Side-chain replacements in an antibody Fv against a Stage 0 sporulation protein A homolog

The target was a Stage 0 sporulation protein A homolog from Eubacteriales, possibly a single domain of it. All structures here, and all gains, losses and neutral effects, were computational estimates rather than measurements.

Target sequence: MVIGIIEDDTLLRKSLDISLQNKGYTTILAGSRKEAIKNIDSSVDLLIVDIGLPDGDGINLYQELQKNGRIPAIFLTAKDDEKDMLKAFDIGADDYVVKPFSIKVLL

Starting design: VH: QVQLQQSGAELVKPGASVKLSCKASGYTFTRHFMHWVKQRPGQGLEWIGEIYPPSGDTNYNQIFEGKATLTVDKSSTTAYLQLSSLTSEDSAVYYCARGDYSGSAFGYWGQGTSVTVSS VL: DIVMTQSPSSLTVTAGEKVTMTCKSSQSLYNIYLEENMLTWYQQIPGQPPKLLIYWASNRHSGVPDRFTGSGSGTDFTLTISSVQAEDLAVYYCQNTLSVTLTFGVGTKLELK

Modelled complex:
Amino acid sequence: MVIGIIEDDTLLRKSLDISLQNKGYTTILAGSRKEAIKNIDSSVDLLIVDIGLPDGDGINLYQELQKNGRIPAIFLTAKDDEKDMLKAFDIGADDYVVKPFSIKVLL
Amino acid sequence: QVQLQQSGAELVKPGASVKLSCKASGYTFTRHFMHWVKQRPGQGLEWIGEIYPPSGDTNYNQIFEGKATLTVDKSSTTAYLQLSSLTSEDSAVYYCARGDYSGSAFGYWGQGTSVTVSS
Amino acid sequence: DIVMTQSPSSLTVTAGEKVTMTCKSSQSLYNIYLEENMLTWYQQIPGQPPKLLIYWASNRHSGVPDRFTGSGSGTDFTLTISSVQAEDLAVYYCQNTLSVTLTFGVGTKLELK
């Protein structure tokens, strides 16, 4: 199972990477919208996407990545915001997680 | 078995450039960061930087910006460290190390490559 | 950058003695997502590459003898060798593995009387 991680916070991105690889998953990392477009391909089975990216809205990025087929996604957000949550579910997100969170609970 | 096989010792003149290699085997090259570490004779360890093989994206220790260039060749599972404008301060052993998933630590190290910059 | 300060710079001990060395960081190394302290210890025997001893402050790497114990949290960390043996003569480095720039301490050299 290949998991794409799109998160600009280096600490969180590497922490997710370590935890997922320790569980036996394969990961592909991106720290920005630009890196995600470059790195994320059809091999990815699940996305973990931060809504707040430095070069674009993570929700809009997710819509762009799905042009060639649906990829299930878990969105990460800072403070819980009903508007962002509703927007994410409207485009077909599978789950929504508020930072900070325990990686053990997420997995 | 994870192995990092580094290229042989280099004796070079000041002002030249050198390119060191680190051939990885026993694991999926594109799933781990590769790191480089400098150690001058009788001195401690300095982190040079890291490279993410799928994209070639790098992060450098600021003191090595302009001195070191990290690249990879995915087809040969080889990482490279290029050092430019060599001085006697660049005489050291250079290690490659794999970032591992067991704690963001360097669990596998190459044997080191000695670079000697002659006067 | 996070500064790593190791003390003492060297230790001279008799075989079988307990040895304690410290590592202090200029900022907390606690990772709120992993709930771990991102401090790593290495052993370097002369003429060899470094070897991983301890990850996440207190977890022994595979094959590391039980006499090596890492402890501490936040900014203050300790490596303890409960009964020093001849093969433990080395330089011990701590490393910040929390931040983008992965800084090392300058090392503690362990010598036998």
């Amino acid at each position: 199972m290949v998991i794409g991680i799109i998160e600009d916070d280096t600490l969180l991105r590497k922490s997710l990477d370590i935890s997922l690889q320790n569980k036996g998953y394969t990961t592909i990392l991106a720290g920005s919208r630009k890196e995600a477009i470059k790195n994320i391909d059809s091999s990815v089975d699940l996305l973990i996407v931060d809504i707040g990216l430095p070069d674009g809205d993570g929700i809009n990025l997710y819509q762009e990545l799905q042009k060639n087929g649906r990829i299930p996604a878990i969105f990460l957000t800072a403070k819980d915001d009903e508007k962002d949550m509703l927007k994410a579910f409207d485009i077909g997100a599978d789950d929504y997680v508020v930072k900070p969170f325990s990686i053990k609970v997420l997995l | 078995q994870v192995q990092l096989q580094q290229s042989g010792a280099e004796l070079v003149k000041p002002g030249a450039s050198v390119k060191l290699s680190c051939k990885a085997s026993g694991y999926t090259f594109t799933r781990h960061f590769m790191h480089w570490v400098k150690q001058r004779p009788g001195q401690g360890l300095e982190w040079i930087g890291e490279i993410y093989p799928p994209s070639g994206d790098t992060n450098y220790n600021q003191i090595f910006e302009g001195k070191a260039t990290l690249t990879v060749d995915k087809s040969s599972t080889t990482a490279y460290l290029q050092l430019s404008s060599l001085t006697s301060e660049d005489s050291a052993v250079y290690y490659c190390a794999r970032g591992d998933y067991s704690g963001s630590a360097f669990g596998y190290w190459g044997q080191g490559t000695s670079v000697t910059v002659s006067s | 950058d996070i500064v790593m300060t190791q003390s003492p710079s060297s230790l001279t001990v008799t075989a079988g003695e307990k040895v304690t060395m410290t590592c202090k960081s200029s900022q907390s190394l606690y990772n709120i997502y992993l709930e771990e302290n991102m401090l790593t210890w290495y052993q370097q025997i002369p003429g060899q590459p470094p070897k991983l001893l301890i990850y996440w402050a207190s977890n022994r790497h595979s094959g590391v003898p039980d006499r090596f114990t890492g402890s501490g949290s936040g900014t203050d960390f300790t490596l303890t060798i409960s009964s020093v043996q001849a093969e433990d003569l080395a330089v011990y480095y701590c490393q910040n593995t929390l931040s983008v720039t992965l800084t090392f301490g300058v090392g503690t050299k362990l010598e036998l009387k």

HC and LC denote the binder's heavy and light chains, each numbered sequentially.

In the starting model, the light chain lay along the target helix running from T10 to N22. LC Y33 rested against target L11, L12, P100 and I103, while LC N31 and LC E35 hydrogen-bonded to target S15 and S102, respectively. The heavy chain spanned the same helix and a neighbouring strand: HC E50 formed a salt bridge with target K14, HC F33 and HC Y52 met target L29, and HC Y101 lay against target Q21 and N22. This design was the first incumbent, meaning the best so far, on which each trial was built and against which it was judged.

1. HC F33N + HC E50R + LC L34W was predicted to diminish binding sharply. HC F33 had lain against target K14 and L29, HC E50 had paired with that lysine, and LC L34 had touched target S15. The variant could not be placed reliably. Arginine facing lysine may have been repulsive, but its effect was not separated from the other two.

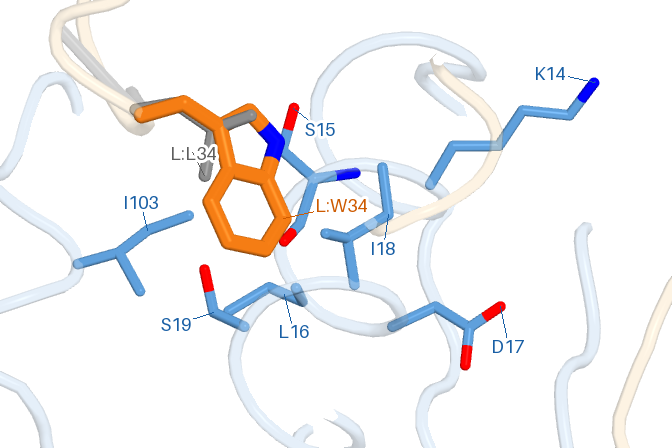
LC L34W overlaid on the earlier pose, with the old side chain gray, the new one orange and target residues, including S15 and I18, blue. These views use one predicted model apiece and draw its polar contacts as dashes; the discussion ignores those that don't recur across predictions.

2. With HC E50W + LC Y33S + LC W56Y, the modelled interface deteriorated severely. The replacements removed the charge that paired with target K14, took away the ring beside target L11 and L12, and shrank the aromatic group on target I18. No dependable pose emerged, and any of these losses could have contributed.

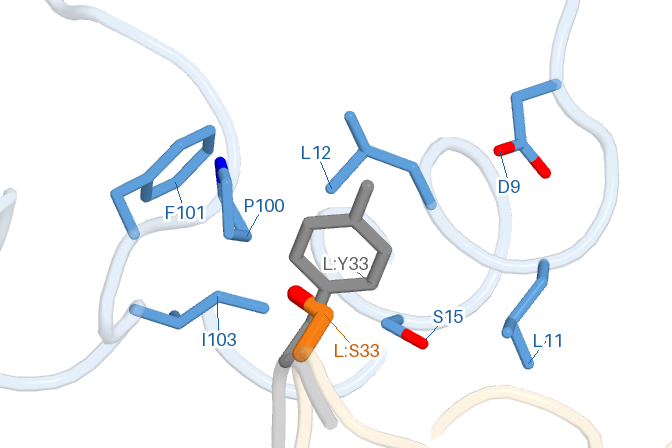
LC Y33S superimposed on the earlier pose, near target L11, L12, P100 and I103.

3. HC G103D was predicted to be deleterious. This CDR-H3 glycine had only grazed target I18, and the variant's placement was uncertain, so contacts did not explain the result. The loop may have needed glycine's flexibility or lacked room for a charged side chain.

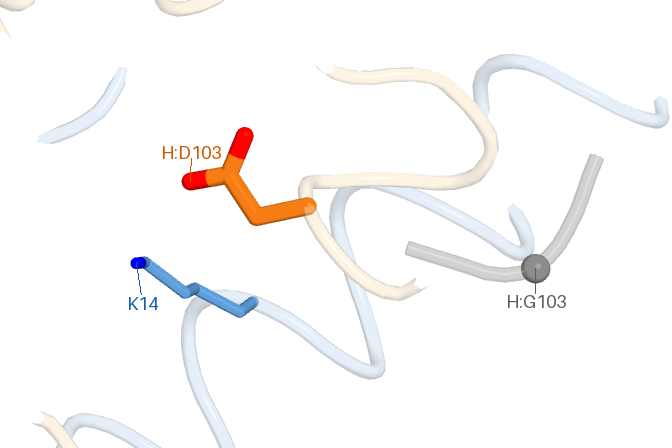
HC G103D laid onto the earlier pose, with target K14.

4. LC Y33L was predicted to be highly damaging. The CDR-L1 tyrosine had bridged target L11 and L12 on one side and P100 and I103 on the other, with a main-chain hydrogen bond to I103. Leucine gave no trustworthy pose, suggesting that hydrophobic character alone could not substitute for tyrosine.

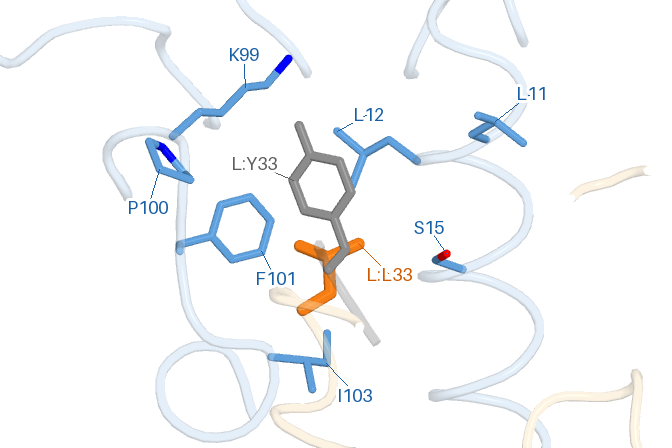
LC Y33L among target L11, L12, P100 and I103.

5. HC R31M + HC Y52W + LC L34P made the modelled interface deteriorate greatly. The original residues had touched target T26, L29 and S15, respectively, and the new contacts could not be established. Tryptophan lacks the hydroxyl that had reached the backbone of target L29, and proline could have distorted CDR-L1, though neither replacement was tested alone.

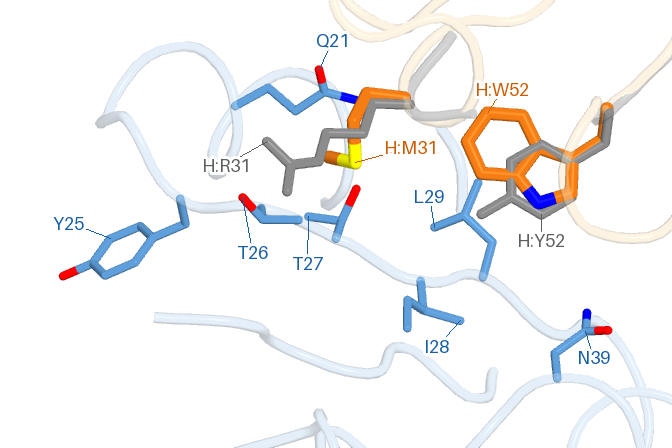
HC R31M + HC Y52W overlaid on the earlier pose, beside target Q21, T26 and L29.

6. For LC Y33F, the prediction was a steep loss of binding. Phenylalanine kept the ring that had lain against target L11, L12, P100 and I103, yet the complex had no well-defined arrangement. The hydroxyl therefore seemed to matter, although the contacts did not show why: the hydrogen bond to target I103 had used only backbone atoms.

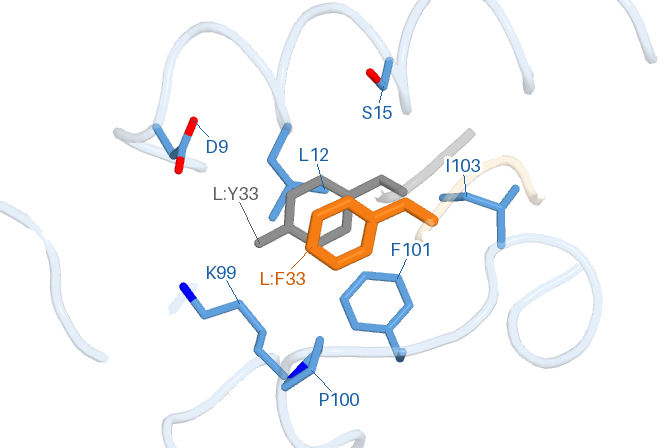
LC Y33F with target D9, L12, P100 and I103.

7. LC Y33V + LC E35N + LC L98V was predicted to be strongly deleterious. All three side chains became shorter, putting at risk the tyrosine's packing, the hydrogen bond to target S102 and the CDR-L3 contact with target L11. No reliable pose was found. Given trials 4 and 6, losing the tyrosine may have been enough, but this trial did not isolate it.

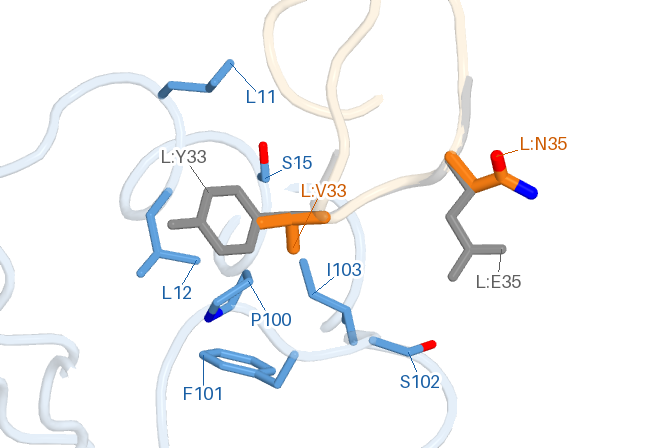
LC Y33V + LC E35N set onto the earlier pose, near target L11, L12, S102 and I103.

8. LC N31Q was predicted to diminish binding greatly. The asparagine had hydrogen-bonded to target S15 on the helix, whereas the glutamine variant could not be positioned with confidence. Both carry an amide, so the extra methylene probably disturbed a closely fitted geometry.

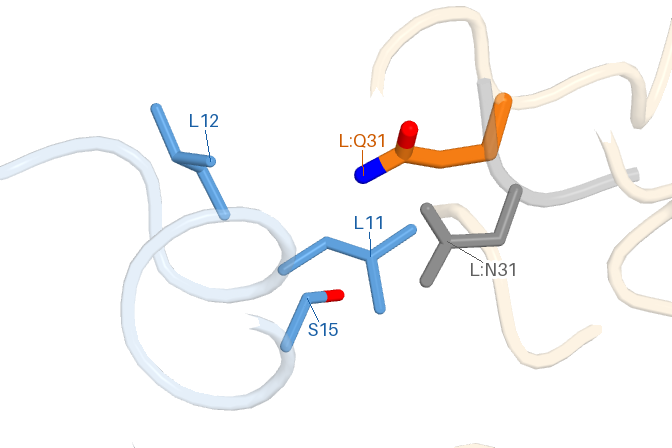
LC N31Q beside target L11, L12 and S15.

9. HC S55Q was predicted to be neutral and was not kept. The CDR-H2 serine had bonded through its backbone to target K38. Glutamine instead lay against target L29 and N39 and took over the hydrogen bond to the L29 backbone from HC Y52, which switched to target Q21 and T27. HC R31 also traded target T26 for a bond to the backbone of target Q21. The gains and losses apparently cancelled.

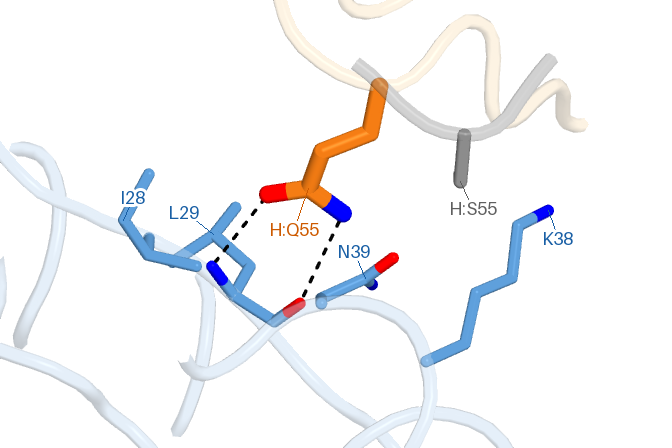
HC S55Q with target I28, L29, K38 and N39.

10. HC F33N, now on its own, was predicted to be damaging. The CDR-H1 ring had covered target K14 and L29, and the variant's position was unresolved. A small polar amide was probably a poor partner for leucine and the aliphatic stem of lysine.

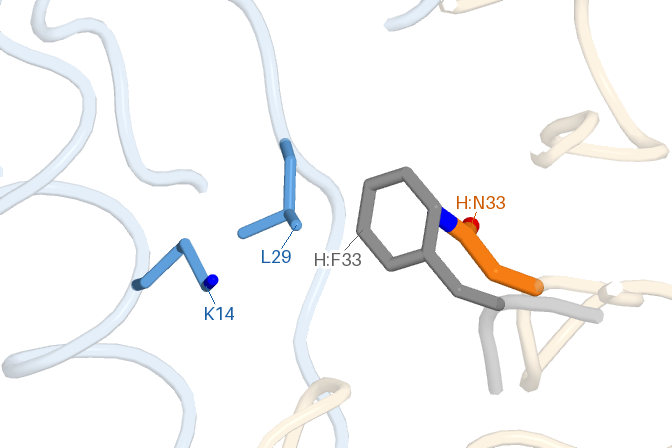
HC F33N next to target K14 and L29.

11. HC F33M was predicted to be tolerated, leaving the incumbent in place. Methionine made no lasting contact with the target, and HC R31 lost its contact with target T26. The ring's packing on target K14 and L29 thus appeared dispensable. Read alongside trial 10, this suggested that nonpolar bulk mattered more than those particular contacts.

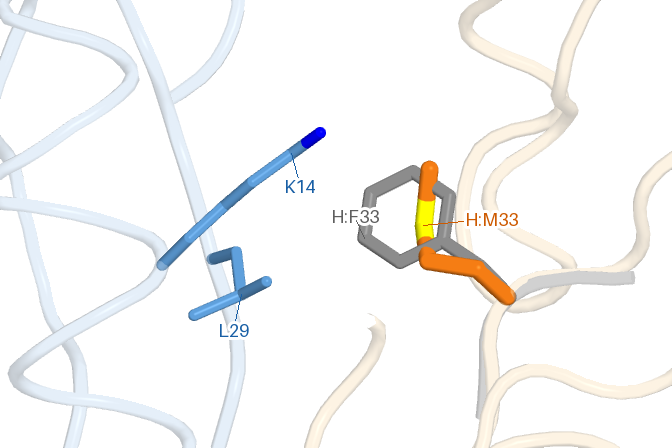
HC F33M with target K14 and L29.

12. Under HC E50S + HC Y101S + LC Y33K, the modelled interface deteriorated drastically. The serines removed the partner of target K14 and the ring against target Q21 and N22, while lysine brought a charge to the hydrophobic patch around target L12 and I103. With no credible pose and several simultaneous replacements, the loss could not be apportioned.

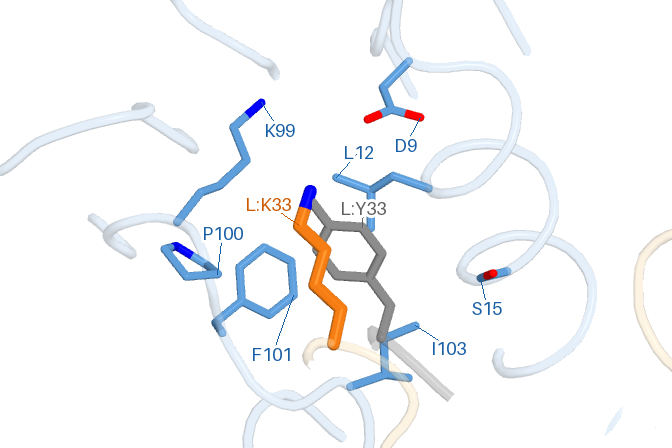
LC Y33K near target D9, L12, P100 and I103.

13. HC Y52F was predicted to diminish binding. The CDR-H2 tyrosine had both leaned on target L29 and hydrogen-bonded to its backbone. A phenylalanine side chain cannot make that bond, which plausibly explained the decline, although the variant's own contacts remained uncertain.

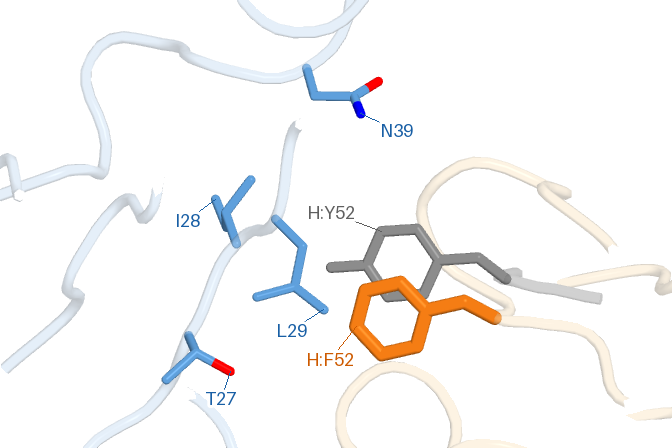
HC Y52F beside target T27, I28, L29 and N39.

14. HC D57N left the modelled interface essentially unchanged and was not adopted. The aspartate had sat close to the like charge of target E35, and asparagine turned that encounter into a hydrogen bond while keeping the packing. Elsewhere, LC Y33 lost touch with target P100. Relieving an apparent repulsion brought no net gain.

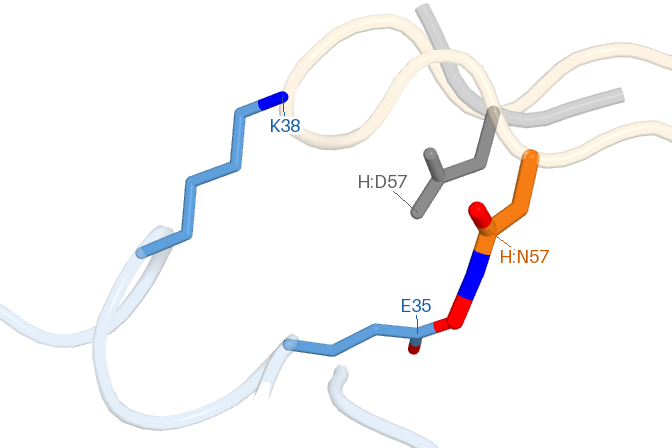
HC D57N with target E35 and K38.

15. HC R31K was predicted to boost binding substantially, and the variant became the incumbent. The CDR-H1 arginine had rested on target T26. Lysine gave up that contact and bonded through its own backbone to target Q21, which also gained a hydrogen bond from HC Y101. Since the charge was conserved, the slimmer side chain may have let the loops settle better around Q21.

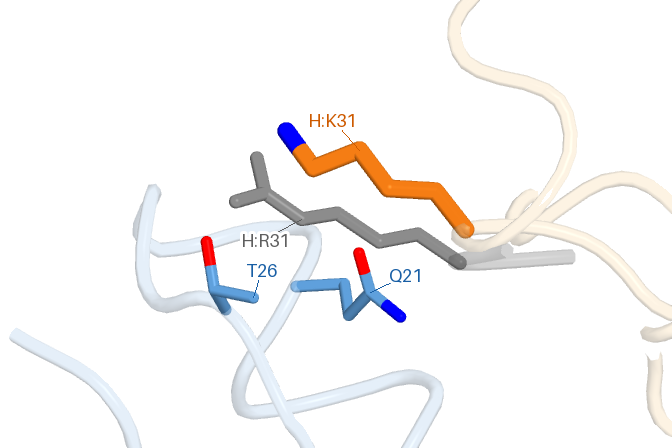
HC R31K with target Q21 and T26.

16. With HC P54Y + HC Y101F + LC S99G, the modelled interface improved, and all three replacements passed into the new incumbent. HC P54 had made no stable contact, but tyrosine reached target I28 and N39, hydrogen-bonding to the N39 backbone and to target D41. HC F101 stayed against target Q21, losing the hydrogen bond there while bonding through its backbone to target N22. LC position 99 had no persistent contact before or after. The added tyrosine offered a plausible explanation, but no trial isolated it.

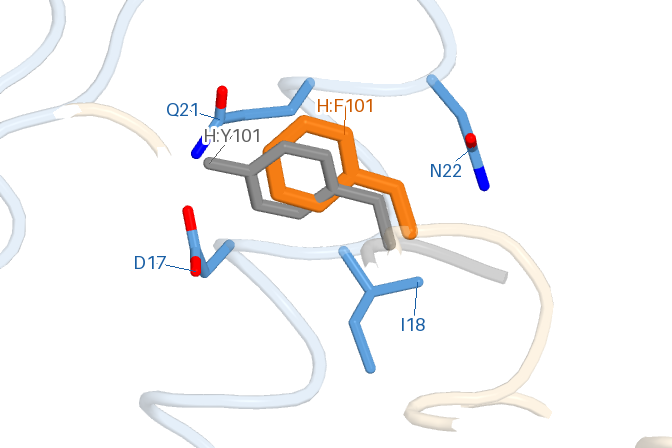
HC Y101F alongside target D17, I18, Q21 and N22.

17. HC F101P + HC S102R + LC Y33F was predicted to be severely damaging. Proline still touched target Q21 but lacked the backbone bond to target N22, which arginine, like the serine before it, merely brushed. LC F33 kept most of the tyrosine's contacts but lost target F101. Further off, HC D57 disengaged from target E35 and N39, and LC N31 from target L11, while LC L34 gained target I18. The outcome agreed with trial 6, though a stiffened CDR-H3 could also have contributed.

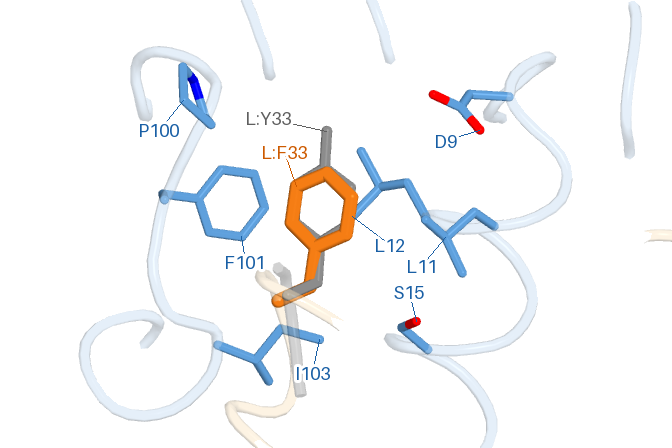
LC Y33F among target L11, L12, P100, F101 and I103.

18. HC K31H + HC S55N + HC F101Y was predicted to be deleterious. Histidine kept the backbone bond to target Q21 and added contact with target T26, and asparagine settled against target N39. Tyrosine touched target Q21 and N22 without the backbone bond to the latter. Meanwhile HC D57 lost its packing on target E35, its salt bridge to K38 and its hydrogen bond to N39. Those indirect losses may have outweighed the local gains.

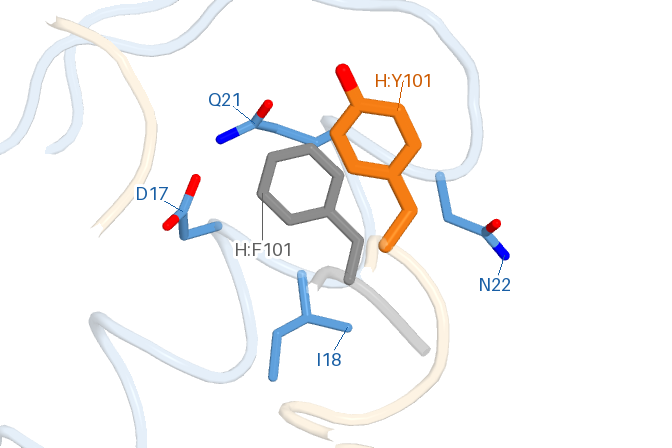
HC F101Y beside target D17, I18, Q21 and N22.

The best design overall was the incumbent from trial 16, carrying HC R31K + HC P54Y + HC Y101F + LC S99G. It was predicted to be far better than the starting design, and its interface was modelled with confidence.

Final design: VH: QVQLQQSGAELVKPGASVKLSCKASGYTFTKHFMHWVKQRPGQGLEWIGEIYPYSGDTNYNQIFEGKATLTVDKSSTTAYLQLSSLTSEDSAVYYCARGDFSGSAFGYWGQGTSVTVSS VL: DIVMTQSPSSLTVTAGEKVTMTCKSSQSLYNIYLEENMLTWYQQIPGQPPKLLIYWASNRHSGVPDRFTGSGSGTDFTLTISSVQAEDLAVYYCQNTLGVTLTFGVGTKLELK

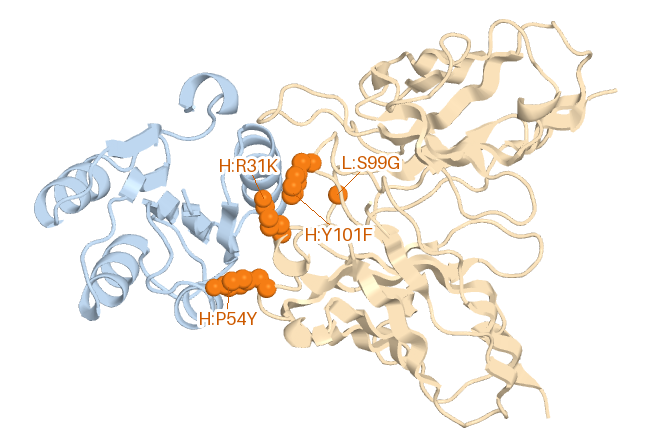
The whole final complex, with the target pale blue, the binder pale orange and side chains that differ from the start shown as orange spheres.

On the light chain, the predictions favored tyrosine at LC 33, spanning target L11, L12, P100, F101 and I103, and the short amide of LC N31 facing target S15. On the heavy chain, they favored a sizeable nonpolar residue at HC 33, tyrosine at HC 52 to reach the backbone of target L29, and lysine over arginine at HC 31, near target Q21. With less certainty, since the evidence came from combined replacements, they supported glutamate at HC 50 opposite target K14, tyrosine at HC 54 toward target I28, N39 and D41, and phenylalanine at HC 101 against target Q21. HC S55Q and HC D57N were tolerated in the starting design, although HC D57 later engaged target K38 and N39. The predictions argued against replacing LC Y33 even with phenylalanine, lengthening LC N31, removing the hydroxyl of HC Y52, and putting asparagine at HC 33 or aspartate at HC 103.